Target, BTB/POZ domain-containing protein KCTD16 (possibly just one domain of it): MLSHRYVLDYLRSGSLVLPDCFREKERLKREALHYGLNTMADSLEGQKKNCGYITIGYRGSFQFGRDGLTDVKFRKISRILVCGRVAICRTVFGESLNESRDPDHLCSDRYTARFFLKHSSIEQAFDQLQENGFRMTGSCGSGTAGASAADLKPGVDQEENRWNHYNEFVFVRD

Starting design, a 65-residue helical minibinder: GAEIFRQLLAELLALAGDDEELREEAYDDVLAFRMMYPRLGGPREAEREYAELVADFRRRVARRR

Structure prediction before any mutation:
Amino acid sequence: MLSHRYVLDYLRSGSLVLPDCFREKERLKREALHYGLNTMADSLEGQKKNCGYITIGYRGSFQFGRDGLTDVKFRKISRILVCGRVAICRTVFGESLNESRDPDHLCSDRYTARFFLKHSSIEQAFDQLQENGFRMTGSCGSGTAGASAADLKPGVDQEENRWNHYNEFVFVRD
Amino acid sequence: GAEIFRQLLAELLALAGDDEELREEAYDDVLAFRMMYPRLGGPREAEREYAELVADFRRRVARRR
Repeated sequence: MLSHRYVLDYLRSGSLVLPDCFREKERLKREALHYGLNTMADSLEGQKKNCGYITIGYRGSFQFGRDGLTDVKFRKISRILVCGRVAICRTVFGESLNESRDPDHLCSDRYTARFFLKHSSIEQAFDQLQENGFRMTGSCGSGTAGASAADLKPGVDQEENRWNHYNEFVFVRD
Repeated sequence: GAEIFRQLLAELLALAGDDEELREEAYDDVLAFRMMYPRLGGPREAEREYAELVADFRRRVARRR
């Protein structure tokens, strides 16, 4: 990476502008510190704190007719869970965020998996993330129908295993 | 890997018994742990988070009873 260009741009303009998805912030920070540019290095550290992942997910189920032979009628969504850095999640979701199950102590600059949304619209959650500069980078589902009884693990209800779907969606802001 | 999530679910469902609300919370807690797992940094951190989830769930059970 030709990071001298960014250092020179900073010296000329007094501000640091990086392209989206710039991947060498740690190297650039090291170069800034080598040249004694502490304000530039602090700006890079602040941008690293704004970057990160948020994962949202829900447990879903489908209503079927008798014996499962009719059709999938409705998607029923449980609470939407939010996992990520506390500060970033609060910025993205604001008043939509339910923190009631997250302990107050030891929650300054850490990840949590104990946030929920006050609403159950997954599309609204996607919009909130996109409006805050996040892009979806992956999704995964598990626990879908089609598993035989032999695949069940101890303590998992057979009916819930067949129809429970854990869906998660990973978002990133570079 | 995947075995730890099923183990947690079994343990939390055992604590919840027949209480439908606690069983719902157990499934939500396992999903949350699964979502956070790739960011925990290793097995030691995962065991710590696992233990804290179980301890917190026990406190919720105690408050309900």

The target site centres on a strand surface that includes Thr55, Gly57, Leu81, Cys83 and Tyr166, with Tyr111 and Ala113 in a loop and Trp163 on a helix. It is rich in positive charge, from Arg59, Arg79, Arg101, Arg114 and Arg162. All structures and binding effects here are computed, not measured. Each variant is built on the current lead, initially the starting design, which the model cannot place reliably on the target.

M35Q, in binder helix 2, underperforms the starting design in silico. Neither version has a dependable pose, so the contacts cannot explain why the more polar glutamine fares worse.

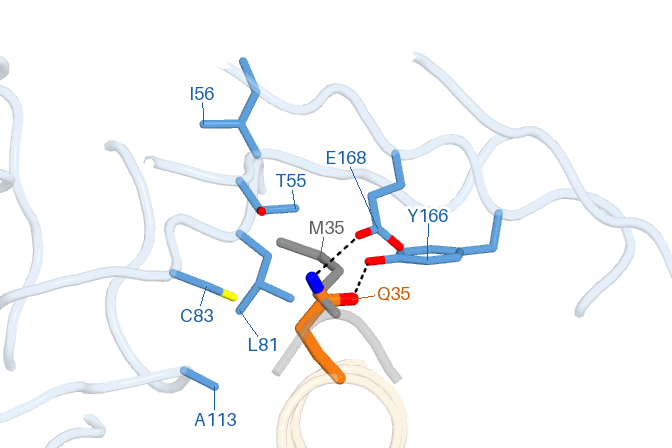
M35Q near target Thr55, Leu81 and Cys83, with the old side chain gray, the new one orange and target residues blue. Only one of the repeated predictions is pictured each time, with dashes for its possible hydrogen bonds; the description keeps to bonds found in a majority of the models.

M36W, one position along, is predicted to be helpful and becomes the current lead. The binder now takes a defined position, with its Trp36 against target Cys83 and Tyr111. The broad indole ring may offer a foothold to this otherwise unsettled sequence.

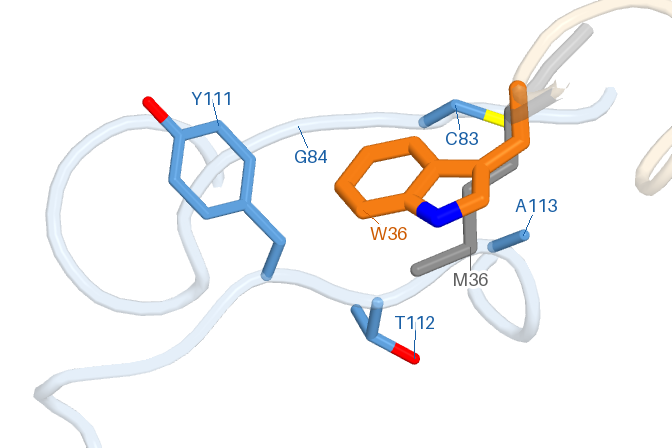
M36W beside target Cys83, Tyr111 and Ala113.

With L53Y/R60L in helix 3, predicted affinity increases sharply, and both swaps are carried forward. Binder Leu53 only grazes target Arg114, whereas Tyr53 rests against it. Binder Arg60 sits close to target Arg101 and Arg114, positive against positive, while the neutral Leu60 just brushes Arg101. Elsewhere, binder Glu25 and Asp29 gain salt bridges to target Arg101 and Arg114 respectively, and binder Trp36 reaches target Thr112. Relieved repulsion and better packing are both plausible causes, but neither swap is tested alone.

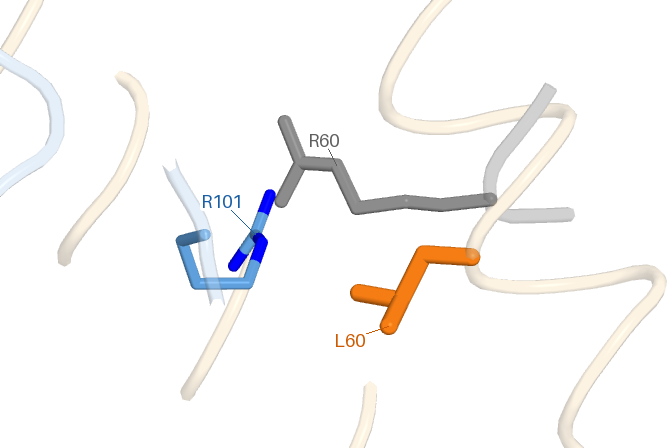
R60L next to target Arg101.

E20G/E24W, early in helix 2, is expected to hurt badly. In the current lead, binder Glu20 pairs with target Arg162, and binder Glu24 with target Arg59 and Arg162. The variant has no reliable placement. Losing these salt bridges is a likely reason, though glycine may also weaken the helix and tryptophan may fit poorly.

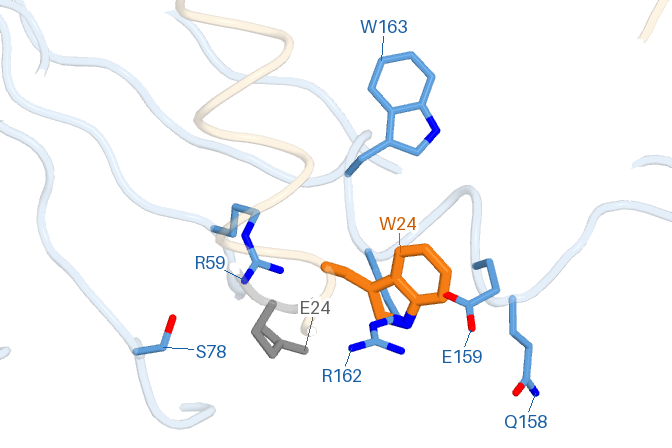
E24W, laid onto the earlier design's pose, with target Arg59, Arg162 and Trp163.

R39I makes the design much less likely to bind, by the model. Binder Arg39, late in helix 2, lies against target Tyr111, and with isoleucine the docking becomes uncertain. A short, branched side chain probably cannot match arginine's reach or its suitability for an aromatic neighbour.

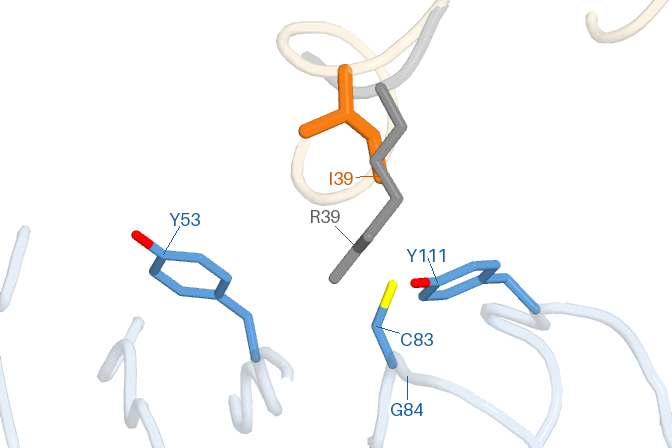
R39I, laid onto the earlier design's pose, near target Tyr53, Cys83 and Tyr111.

M35I is predicted to be harmful. Binder Met35 now nestles among target Thr55, Ile56, Gly57, Leu81, Cys83 and Glu168, of which isoleucine keeps only Thr55, Cys83 and Glu168. Binder Trp36 also loses target Cys83, and new contacts from binder Asp28 and Ala32 do not compensate. Flexible, unbranched methionine seems to follow this surface better.

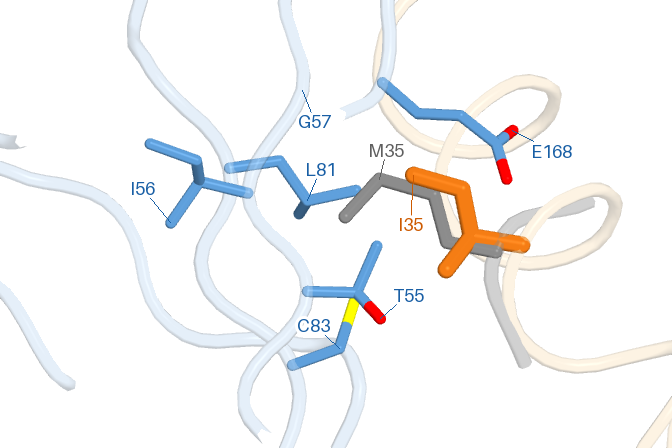
M35I among target Thr55, Ile56, Gly57, Leu81, Cys83 and Glu168.

Predicted affinity decreases steeply with L31F. Binder Leu31, midway along helix 2, contacts target Tyr58, Leu81 and Tyr166, and phenylalanine adds Gly57 and Glu168. However, binder Arg34 loses its hydrogen bond to target Tyr166, while binder Met35 and Arg39 come away from target Gly57 and Tyr111 respectively. The larger ring appears to gain its contacts at its neighbours' expense.

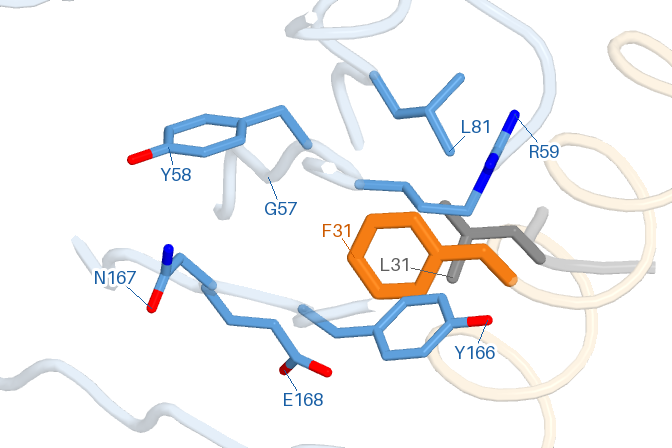
L31F with target Gly57, Tyr58, Leu81 and Tyr166.

Y27F/D56G underperforms the current lead by a wide margin in silico. On helix 2, binder Phe27 keeps tyrosine's packing against target Arg59, Arg162 and Trp163, but touches Glu159 without the former hydrogen bond. On helix 3, binder Gly56 gives up the salt bridges to target Arg101 and Arg114. The binder also shifts, its Asp28 gaining target Arg79 as its Asp29 loses target Arg114. Either swap, or both, could be responsible.

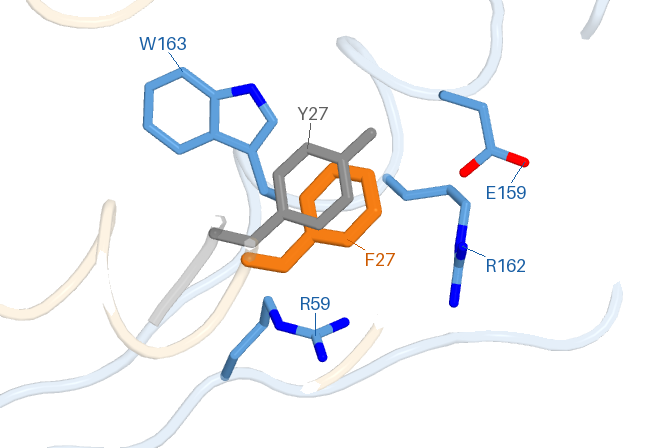
Y27F with target Arg59, Glu159, Arg162 and Trp163.

L9S/D29E is predicted to be very harmful. In the current lead, Leu9 on binder helix 1 leans on target Trp163, and Asp29 on helix 2 bridges target Arg101 and Arg114. After the swaps, the model finds no convincing pose. Serine removes hydrophobic surface and glutamate holds the same charge farther out, but their effects cannot be separated.

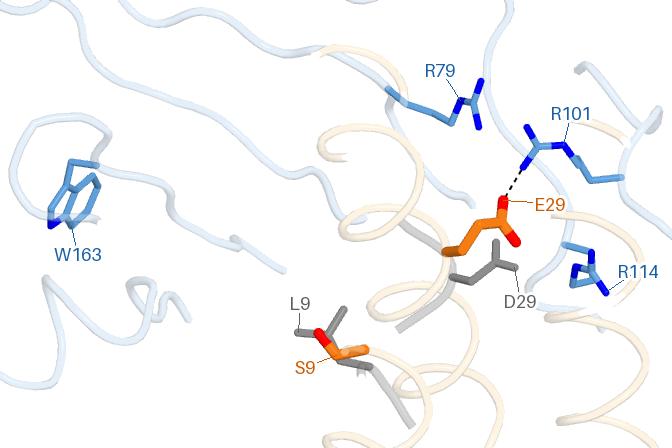
L9S/D29E with target Arg79, Arg101, Arg114 and Trp163.

By the model, E25D/L60G is far less likely to bind. Binder Asp25 retains glutamate's salt bridges to target Arg79 and Arg101, while Gly60 loses only a light touch on Arg101. Despite some gains elsewhere, binder Asp56 parts from target Arg101 and binder Arg39 from target Tyr111. The shorter acid may rearrange the charge network, or glycine may loosen helix 3.

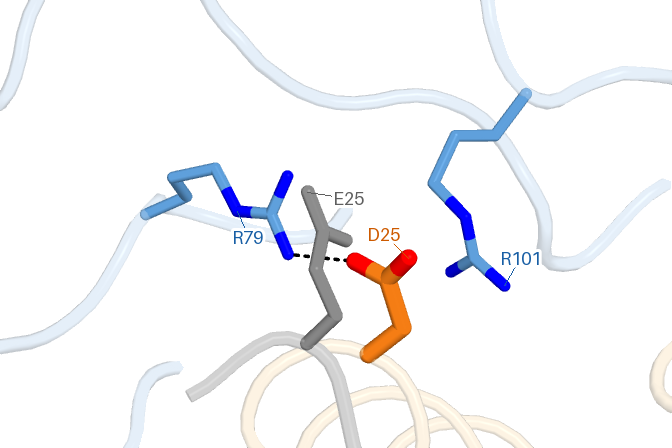
E25D beside target Arg79 and Arg101.

D28W, in helix 2, brings a large decrease in predicted affinity. Binder Asp28 forms a salt bridge with target Arg59, whereas tryptophan spreads over Arg59, Ser78, Arg79 and Leu81. Binder Met35 also loses target Glu168. On so positive a patch, extra packing is apparently a poor trade for a negative charge.

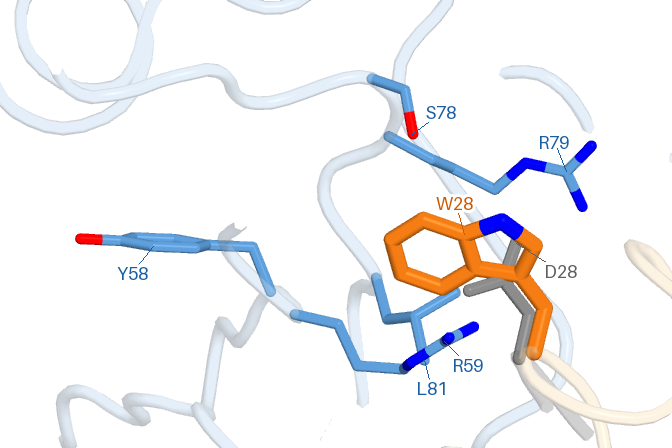
D28W near target Arg59, Ser78, Arg79 and Leu81.

Y27S is expected to hurt considerably. Binder Ser27 still touches target Arg59 and hydrogen-bonds to Glu159, but the ring's contacts with Arg162 and Trp163 are gone. New packing from binder Leu9 and Leu13 does not make up the difference, which suggests that a hydroxyl without the ring is not enough.

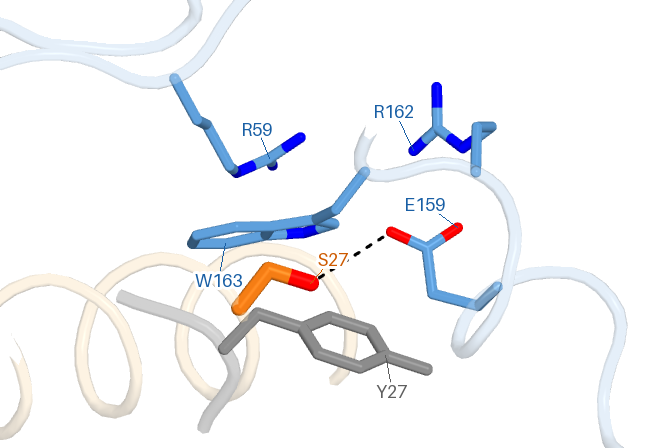
Y27S among target Arg59, Glu159, Arg162 and Trp163.

In silico, L9N/E20R underperforms heavily. Binder Leu9's packing against target Trp163 and binder Glu20's salt bridge to target Arg162 both disappear, and neither replacement finds a lasting partner. Binder Arg34 also moves its hydrogen bond from target Tyr166 to Ser142. Both the lost hydrophobic contact and the reversed charge could contribute.

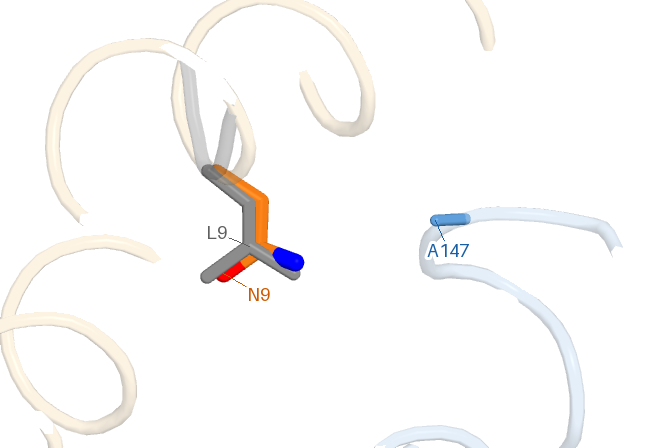
L9N with target Ala147, the old binder laid onto the new pose.

The model predicts M35Y to be strongly harmful. Binder Met35's close fit around target Gly57, Leu81 and Cys83 gives way to a complex with no trustworthy arrangement. With glutamine and isoleucine also falling short, this spot seems to suit a side chain that is at once nonpolar, slender and flexible.

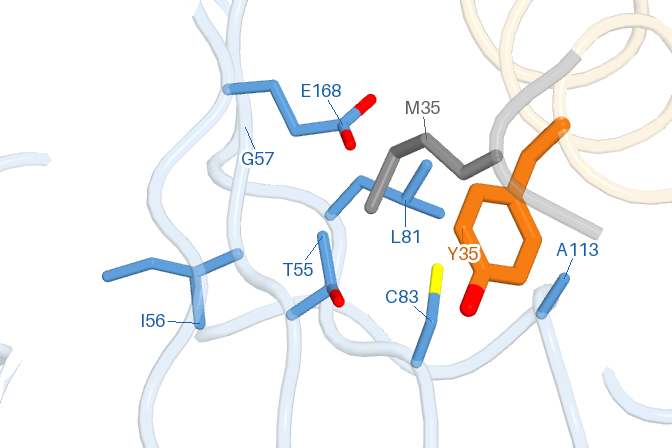
M35Y near target Thr55, Gly57, Leu81 and Cys83.

W36M outperforms the current lead in silico and replaces it, restoring the original residue. Binder Met36 keeps tryptophan's contacts with target Tyr111, Thr112 and Ala113, though not Cys83. Meanwhile, binder Ala32 settles against target Ala113, and binder Arg39 gains a hydrogen bond to target Thr55. Tryptophan is favored before L53Y/R60L and methionine after, so the preference depends on the background. Perhaps, once helix 3 suits the target, the slimmer side chain lets helix 2 seat better.

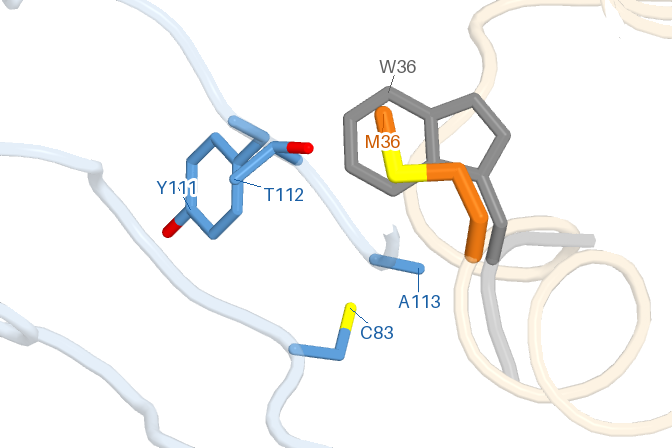
W36M beside target Cys83, Tyr111, Thr112 and Ala113.

With D29Y, predicted affinity decreases. Binder Asp29 pairs with target Arg101 and Arg114, whereas tyrosine merely skims Arg101. Binder Tyr53 gains a hydrogen bond to target Arg114, but binder Asp56 loses its bridge to target Arg101. The acid probably helps hold this cluster of charges together.

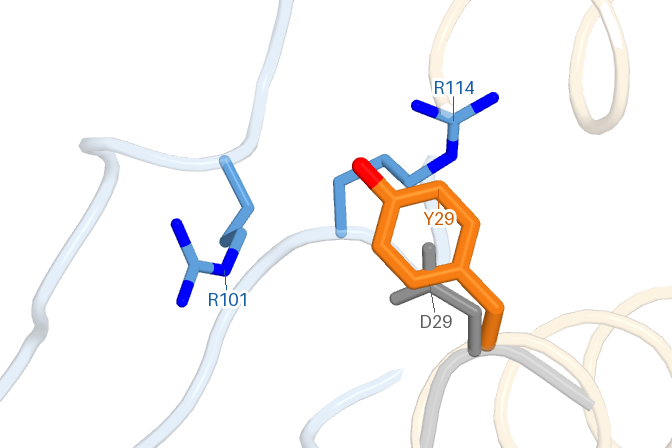
D29Y with target Arg101 and Arg114.

D56Y is expected to hurt. Binder Tyr56 lies against target Arg101 and Arg114 and hydrogen-bonds to the Arg101 backbone, but forfeits aspartate's salt bridges to both. Farther off, binder Arg6 and Met35 lose packing against target Trp163 and Gly57 respectively. These arginines again seem better served by an opposite charge than by a ring.

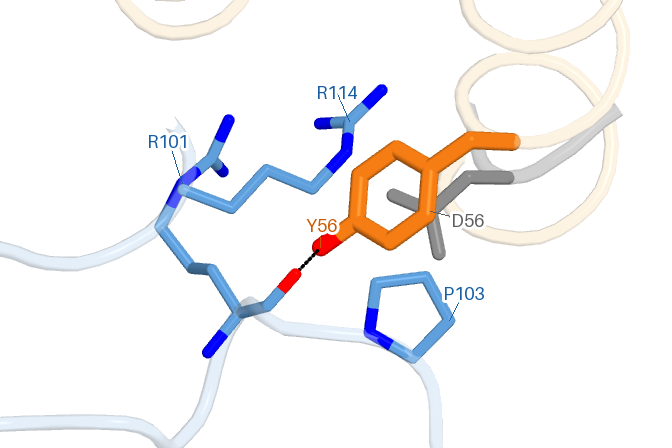
D56Y near target Arg101, Pro103 and Arg114.

The best design overall is the W36M variant, which differs from the start only by L53Y/R60L. It far outperforms the start in silico and has a confidently modelled interface.

Its sequence: GAEIFRQLLAELLALAGDDEELREEAYDDVLAFRMMYPRLGGPREAEREYAEYVADFRRLVARRR

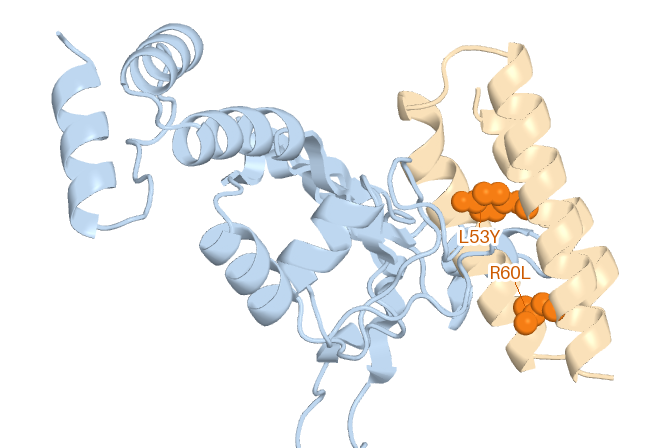
The final complex, with the target pale blue, the binder pale orange and the L53Y/R60L side chains as orange spheres.

The predictions favor a binder whose helix 2 carries most of the interface, with closely fitted nonpolar side chains on the target's strands. That means leucine at binder position 31 and methionine at 35, plus methionine at 36 once helix 3 carries Tyr53 and Leu60. On either side, binder Tyr27 supplies a ring for target Arg162 and Trp163, and binder Arg39 reaches target Tyr111 and Thr55. Binder Phe5, Leu9 and Val30 also cover target Trp163, though none is tested alone.

Facing the target's arginines, the model prefers acids. The evidence is clearest for binder Asp28, Asp29 and Asp56, while support for Glu20, Glu24 and Glu25 comes only from paired swaps. The same caveat applies to having tyrosine at 53 and avoiding positive charge at 60. The changes to avoid, by these predictions, are trading salt-bridging acids for aromatics, shrinking binder Tyr27 or Arg39, and putting rings at 31 or 35, even when the new side chain touches more of the target.